User: How does this starting nanobody sit on its target, a DUF433 domain-containing protein from Nostocales?

Target: MEPQLIQSSPEILSGTPVFYGTRVPVQTLIDYLKAGESASHTLRERLDDFLEDFPTVSRVQATAFLESLCCKNKYRS

Starting design: DVQLVESGGGSVQAGGSLRLSCAASGRTDDILAMAWFRQAPGKEREFVVAILSIGGSTSYADSVKGRFTISVDNAKDTVYLQMNSLKPEDTAVYYCAAVTIFNLSWENGGYWGLGTQVTVSS

Model: All structures and binding outcomes here are predictions from modeled complexes, not measurements. Numbering runs sequentially along each chain, without an antibody scheme.

In CDR1, Asp30 forms a salt bridge with the target's Arg46, and Leu32 rests on its Leu43 and Leu66. CDR2 lies along the target's helices around Leu43 and Leu66, reaching the loop residue Cys71. In CDR3, Ile101, Phe102 and Leu104 cover the target's Leu33, Lys34 and Leu69, while Trp106 hydrogen-bonds to its Cys70 backbone.

User: Asp29 grazes the target's Leu43 and Arg46, Ile54 nestles among its Leu43, Arg44, Leu47 and Leu66, and Ser57 hydrogen-bonds to its Glu67. Does Asp29Ser/Ile54Tyr/Ser57Tyr weaken the interaction?

Model: Yes, it is predicted to. Tyr57 keeps the hydrogen bond and Ser29 stays peripheral, but Tyr54 loses the target's Leu43, and the binder's Leu52 leaves the target's Leu66. The two rings may crowd this version of CDR2.

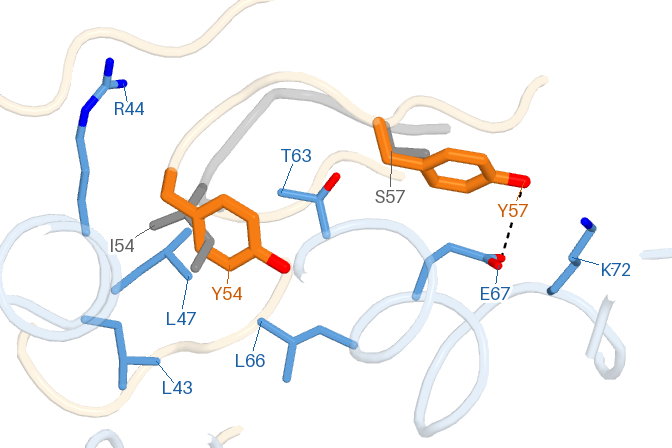
Ile54Tyr and Ser57Tyr near the target's Leu43, Leu66 and Glu67, with old side chains gray, new ones orange and target residues blue. Here and below, any dashes link polar atoms that lie close in one sampled model; a bond that most other predictions lack is treated as absent in the text.

User: Thr58 brushes the target's Glu67, Ile101 lies against its Leu33 and Lys34, and Phe102 also meets that lysine. Would Thr58Gln/Ile101Leu/Phe102Ser be preferred over the parent sequence?

Model: No, the parent sequence is predicted to bind better. The variant has no reliable pose to inspect. Reshaping one hydrophobic CDR3 residue and stripping its neighbor's ring could undermine that patch.

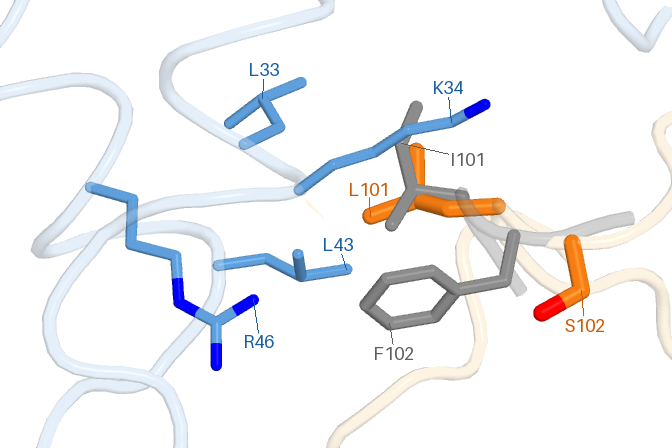
Ile101Leu and Phe102Ser beside the target's Leu33 and Lys34.

User: Ile54 sits in the target's leucine-rich patch, and Ser59 touches its Cys71. Following Ile54Tyr/Ser59Asp, how does the binder compare?

Model: Its predicted binding is worse. Tyr54 trades the target's Leu43 for Thr63, and Asp59 only skims its Cys71 and Lys72. The binder's Asp29 gains the target's Thr42, but Leu52 loses the target's Thr63 and Leu66, which may be the greater cost.

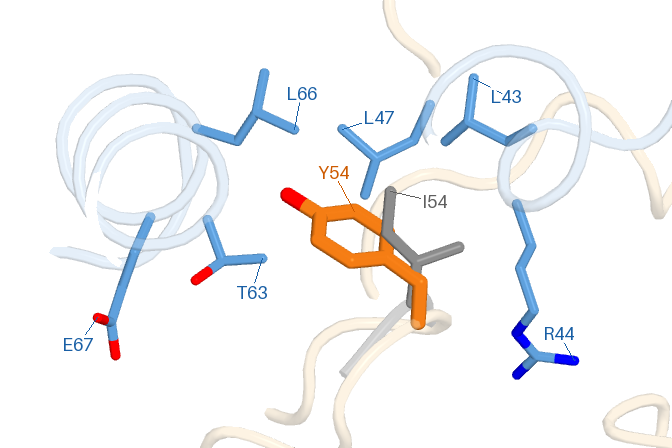
Ile54Tyr among the target's Leu43, Arg44, Leu47, Thr63 and Leu66.

User: From those same contacts, does Ile54Glu/Ser59Ile bind more tightly than the parent sequence?

Model: No, about as tightly in the model. Glu54 gives up the target's Leu66 but forms a salt bridge and a backbone hydrogen bond with its Arg44. Ile59 lies against the target's Glu67 and Cys71, and Asp29 gains a backbone hydrogen bond to its Arg46. Polar gains may offset lost hydrophobic contact.

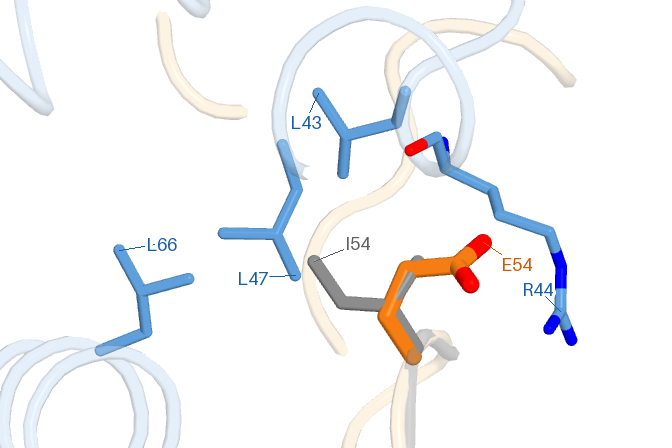
Ile54Glu beside the target's Leu43, Arg44 and Leu47.

User: Ser53 just reaches the target's Leu43, and Ile101 covers its Leu33 and Lys34. Give me a call on Ser53Tyr/Ile101Thr: keep, cut, or indifferent?

Model: Cut; predicted binding worsens. Thr101 retains both partners and adds the target's Leu43, while Tyr53 only grazes its Arg44. The binder shifts, taking Leu52 off the target's Thr63. Threonine may suit this greasy spot less well, though the tyrosine could also be responsible.

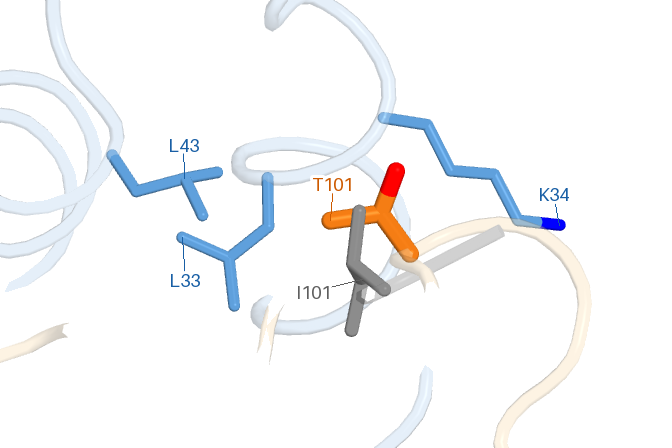
Ile101Thr against the target's Leu33, Lys34 and Leu43.

User: Asp30 has its salt bridge to the target's Arg46, and Thr58 brushes its Glu67. Does Asp30Trp/Thr58Ala weaken the interaction?

Model: No, the modeled interaction tightens, and this becomes the parent sequence. Trp30 lies against the target's Lys34 and Arg46, whose long side chains suit a broad aromatic ring. That plausibly outweighs the salt bridge. Ala58 has no lasting contact but may contribute indirectly, as neighboring Ser57 now bonds to the target's Glu67 through backbone.

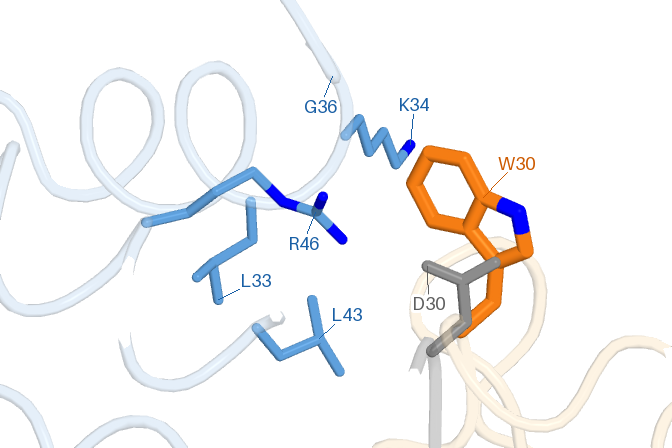
Asp30Trp near the target's Lys34 and Arg46.

User: Trp30 now covers those two residues, Val99 skims the target's Cys70, and Leu104 rests on its Leu69. Would Trp30His/Val99Glu/Leu104Phe be preferred?

Model: No, the parent sequence is expected to bind far better. His30 merely grazes the target's Leu43, Glu99 stays marginal, and Phe104 moves to the target's Ile30. The binder's Leu32 also leaves the target's Leu66. Losing several packing contacts probably outweighs a new one between framework Phe37 and the target's Tyr75.

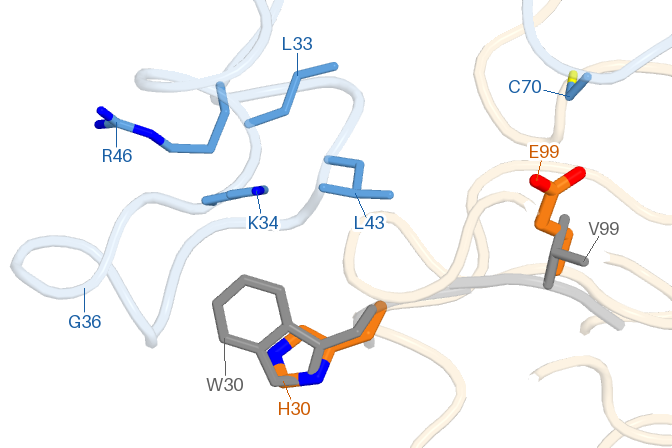
Trp30His and Val99Glu with the target's Lys34, Leu43, Arg46 and Cys70.

User: In the parent sequence, Leu32 touches the target's Leu66, Ser59 hydrogen-bonds to its Cys71 backbone, and Ile101 covers its Leu33 and Lys34. How does binding compare after Leu32Ile/Ser59Ala/Ile101Phe?

Model: It is predicted to be far worse, with no dependable pose. Alanine removes a hydroxyl, and the other edits change hydrophobic shapes that may need to fit closely. Their effects cannot be separated.

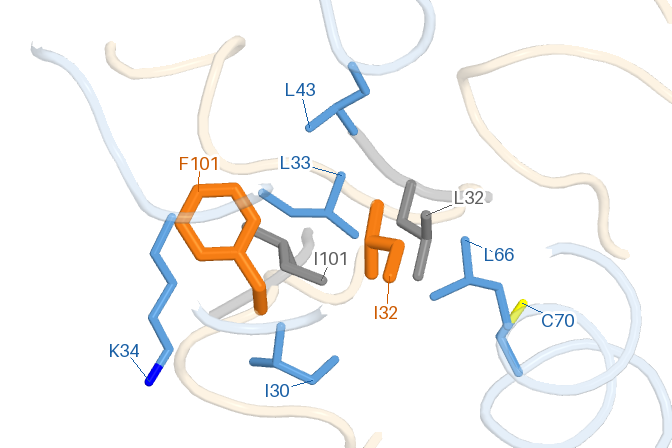
Ile101Phe and Leu32Ile near the target's Leu33, Lys34 and Leu66.

User: Asp29 is at the fringe of the target's Leu43 and Arg46, and Ser59 bonds to its Cys71 backbone. Does Asp29Ser/Ser59Asp bind more tightly?

Model: No, computed binding is about the same. Ser29 meets the target's Ala39 and makes a backbone hydrogen bond to its Arg46, while Asp59 loses serine's bond and only brushes the loop. The gain and loss may cancel.

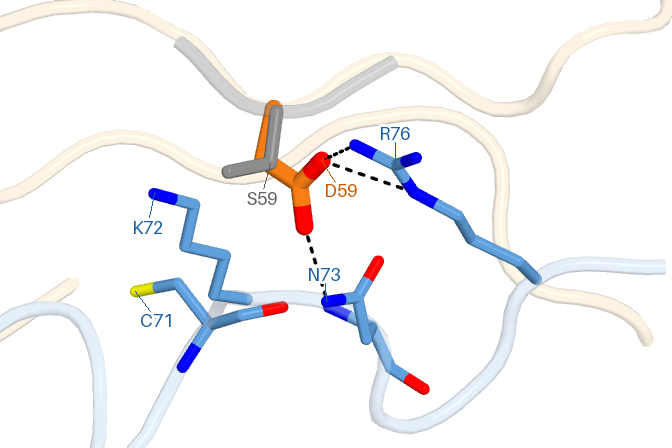
Ser59Asp beside the target's Cys71, Lys72 and Asn73.

User: Leu32 rests on the target's Leu66, Ile54 on its Leu43 and Arg44, and Gly56 is just within reach of its Glu67. Keep, cut, or indifferent on Leu32His/Ile54Tyr/Gly56Asp?

Model: Indifferent; predicted binding is flat. His32 hydrogen-bonds to the target's Leu66 backbone and touches its Cys70. Tyr54 spreads over the target's Leu33, Leu43, Leu47 and Leu66, with a backbone hydrogen bond to its Arg44. However, Asp56 finds no steady partner, and Ser57 loses its bond to the target's Glu67. Repulsion between the two acids may offset the gains.

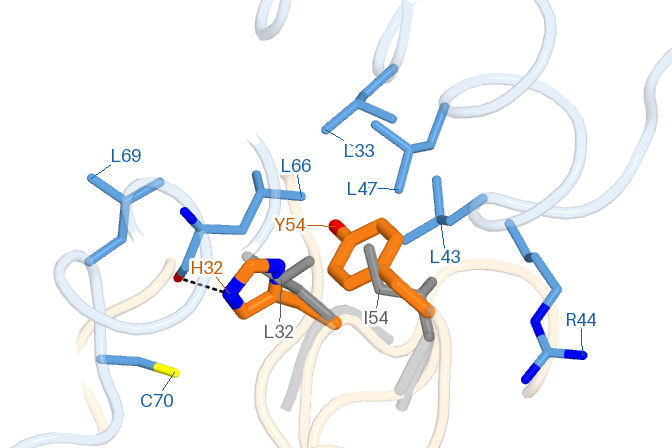
Ile54Tyr and Leu32His among the target's Leu43, Leu47, Leu66 and Cys70.

User: Val99 skims the target's Cys70, Phe102 lies on its Lys34, and Trp106 bonds to the Cys70 backbone. Does Val99Phe/Phe102Glu/Trp106Ile weaken the interaction?

Model: Yes, in the prediction it does. Phe99 presses on the target's Cys70, but Glu102 and Ile106 lose steady contact. The binder shifts, and Ser57 releases the target's Glu67. Isoleucine has no side-chain hydrogen-bond donor, and the target's Lys34 may favor a ring over an opposite charge here.

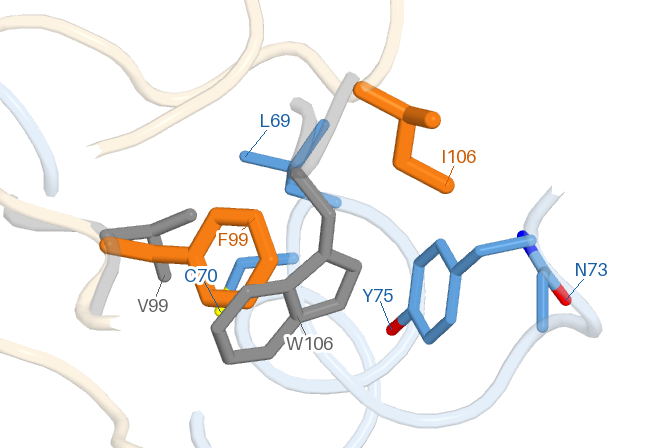
Trp106Ile and Val99Phe near the target's Cys70 and Tyr75, with the old binder laid onto the new pose.

User: Asp29 grazes the target's Leu43 and Arg46, Ile54 touches its Leu43 and Arg44, and Gly110 has no steady contact. Would Asp29Ser/Ile54Tyr/Gly110Ala be preferred?

Model: Yes, it is predicted to bind better and becomes the parent sequence. Ser29 makes a backbone hydrogen bond to the target's Arg46. Tyr54 keeps isoleucine's partners, adds the target's Leu47 and hydrogen-bonds to its Thr63, while Ala110 stays clear. A ring with a polar tip plausibly suits this mixed surface, but both contacting edits also occur in worse and neutral variants, so context seems to matter.

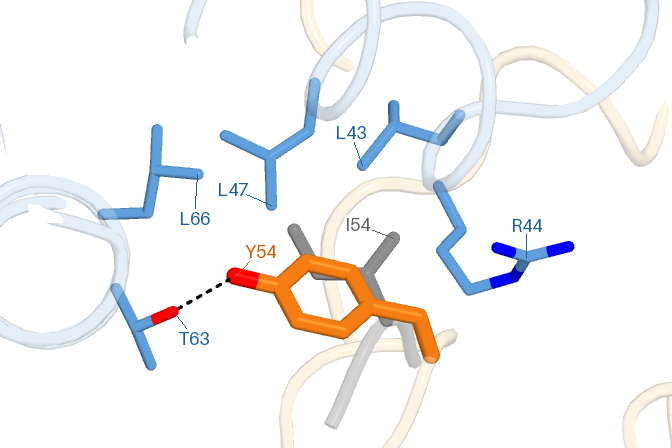
Ile54Tyr among the target's Leu43, Arg44, Leu47 and Thr63.

User: Tyr54 holds those contacts, Ser59 bonds to the target's Cys71 backbone, and Ile101 covers its Ile30, Leu33 and Lys34. Following Tyr54Ser/Ser59Arg/Ile101Arg, how does the binder compare?

Model: Predicted binding is far worse, and the pose is too uncertain to read. Serine removes a large packing surface, and both arginines put positive charge near target lysines. Any of these could contribute.

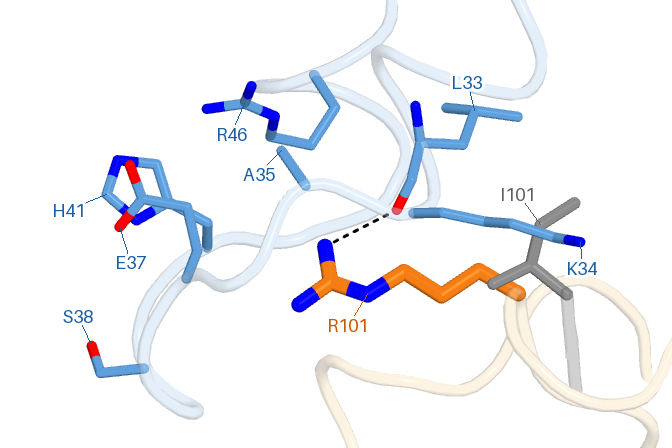
Ile101Arg near the target's Leu33, Lys34 and Arg46.

User: Ser59 and Trp106 bond to the target's Cys71 and Cys70 backbones, respectively. Trp106 also touches its Tyr75, and Phe102 its Lys34. Does Ser59Asn/Phe102Asp/Trp106Phe bind more tightly?

Model: No, far less tightly by prediction, with no trustworthy pose. Phenylalanine lacks tryptophan's ring NH, and aspartate removes the aromatic surface at 102. This resembles the earlier joint change at 102 and 106, without isolating either.

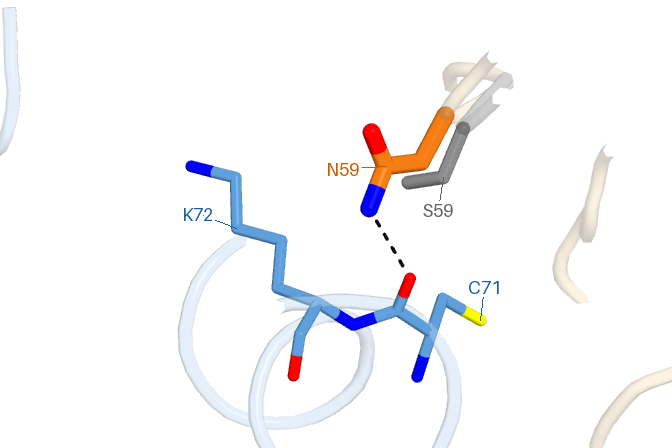
Ser59Asn beside the target's Cys71 and Lys72.

User: Ser57 has a backbone hydrogen bond to the target's Glu67, and Leu104 rests on its Leu69. What is the call on Ser57Tyr/Leu104Pro?

Model: Cut; modeled binding worsens greatly. Tyr57 lies against the target's Thr63 and Glu67, and Pro104 still touches its Leu69. But the binder shifts, with Ala50 and Ser59 losing the target's Cys71 and Tyr54 losing its Leu43. Proline may distort CDR3, or the new ring may fit these neighbors poorly.

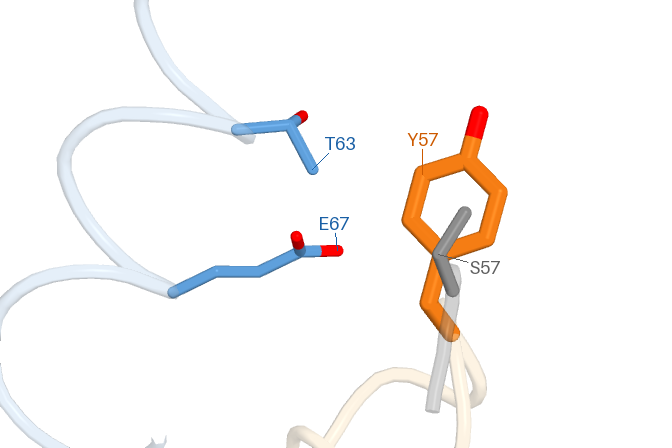
Ser57Tyr beside the target's Thr63 and Glu67.

User: Leu52 lies on the target's Leu66 and Glu67, Ser57 bonds to that glutamate, and Ser59 to its Cys71 backbone. Does Leu52Val/Ser57Tyr/Ser59Asp weaken the interaction?

Model: No, it is predicted to tighten, and these edits are kept. Val52 makes only light contact, while Tyr57 spans the target's Glu67, Cys71 and Lys72. Asp59 hydrogen-bonds to the target's Lys72 backbone and Tyr75. Framework Phe37 and Arg45 engage the target's tail, although Leu32, Ala33 and Ala50 give up contacts. The smaller valine may make room for Tyr57, which appears with Leu52 only in worse variants, but no variant tests that alone.

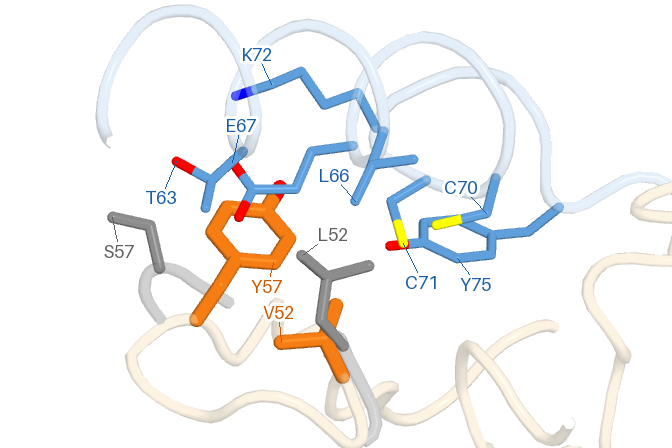
Leu52Val and Ser57Tyr near the target's Glu67, Cys71 and Lys72.

User: Which design is best overall?

Model: That last variant, which has a confidently modeled interface and is predicted to bind far better than the start. It carries Asp29Ser/Asp30Trp/Leu52Val/Ile54Tyr/Ser57Tyr/Thr58Ala/Ser59Asp/Gly110Ala.

Final design: DVQLVESGGGSVQAGGSLRLSCAASGRTSWILAMAWFRQAPGKEREFVVAIVSYGGYADYADSVKGRFTISVDNAKDTVYLQMNSLKPEDTAVYYCAAVTIFNLSWENGAYWGLGTQVTVSS

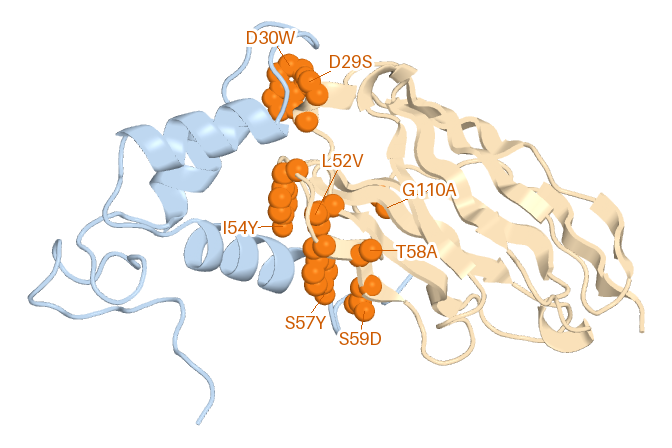
The whole final complex, with the target pale blue, the binder pale orange and side chains that differ from the start as orange spheres.

User: What does this target want from a binder?

Model: The predictions favor hydrophobic and aromatic side chains over its helices. Trp30 covers the target's Lys34 and Gly36, Leu32 meets its Leu43 and Cys70, and Tyr54 spans its Leu43, Leu47 and Leu66. In CDR3, they favor retaining Ile101 and Phe102 around the target's Lys34, Leu104 on its Leu69, and Trp106 as a donor to its Cys70 backbone.

Toward the target's tail, they favor Tyr57 together with a small Val52 and a hydrogen-bonding Asp59, while framework Phe37, Arg45, Phe47 and Trp112 meet the target's Tyr75 or Ser77.

They disfavor polar or charged replacements at binder positions 101 and 102, and even hydrophobic swaps at 101, 104 and 106 appear only in worse variants. Because every variant combines edits, these preferences are inferences, and the CDR2 choices especially seem to depend on their neighbors.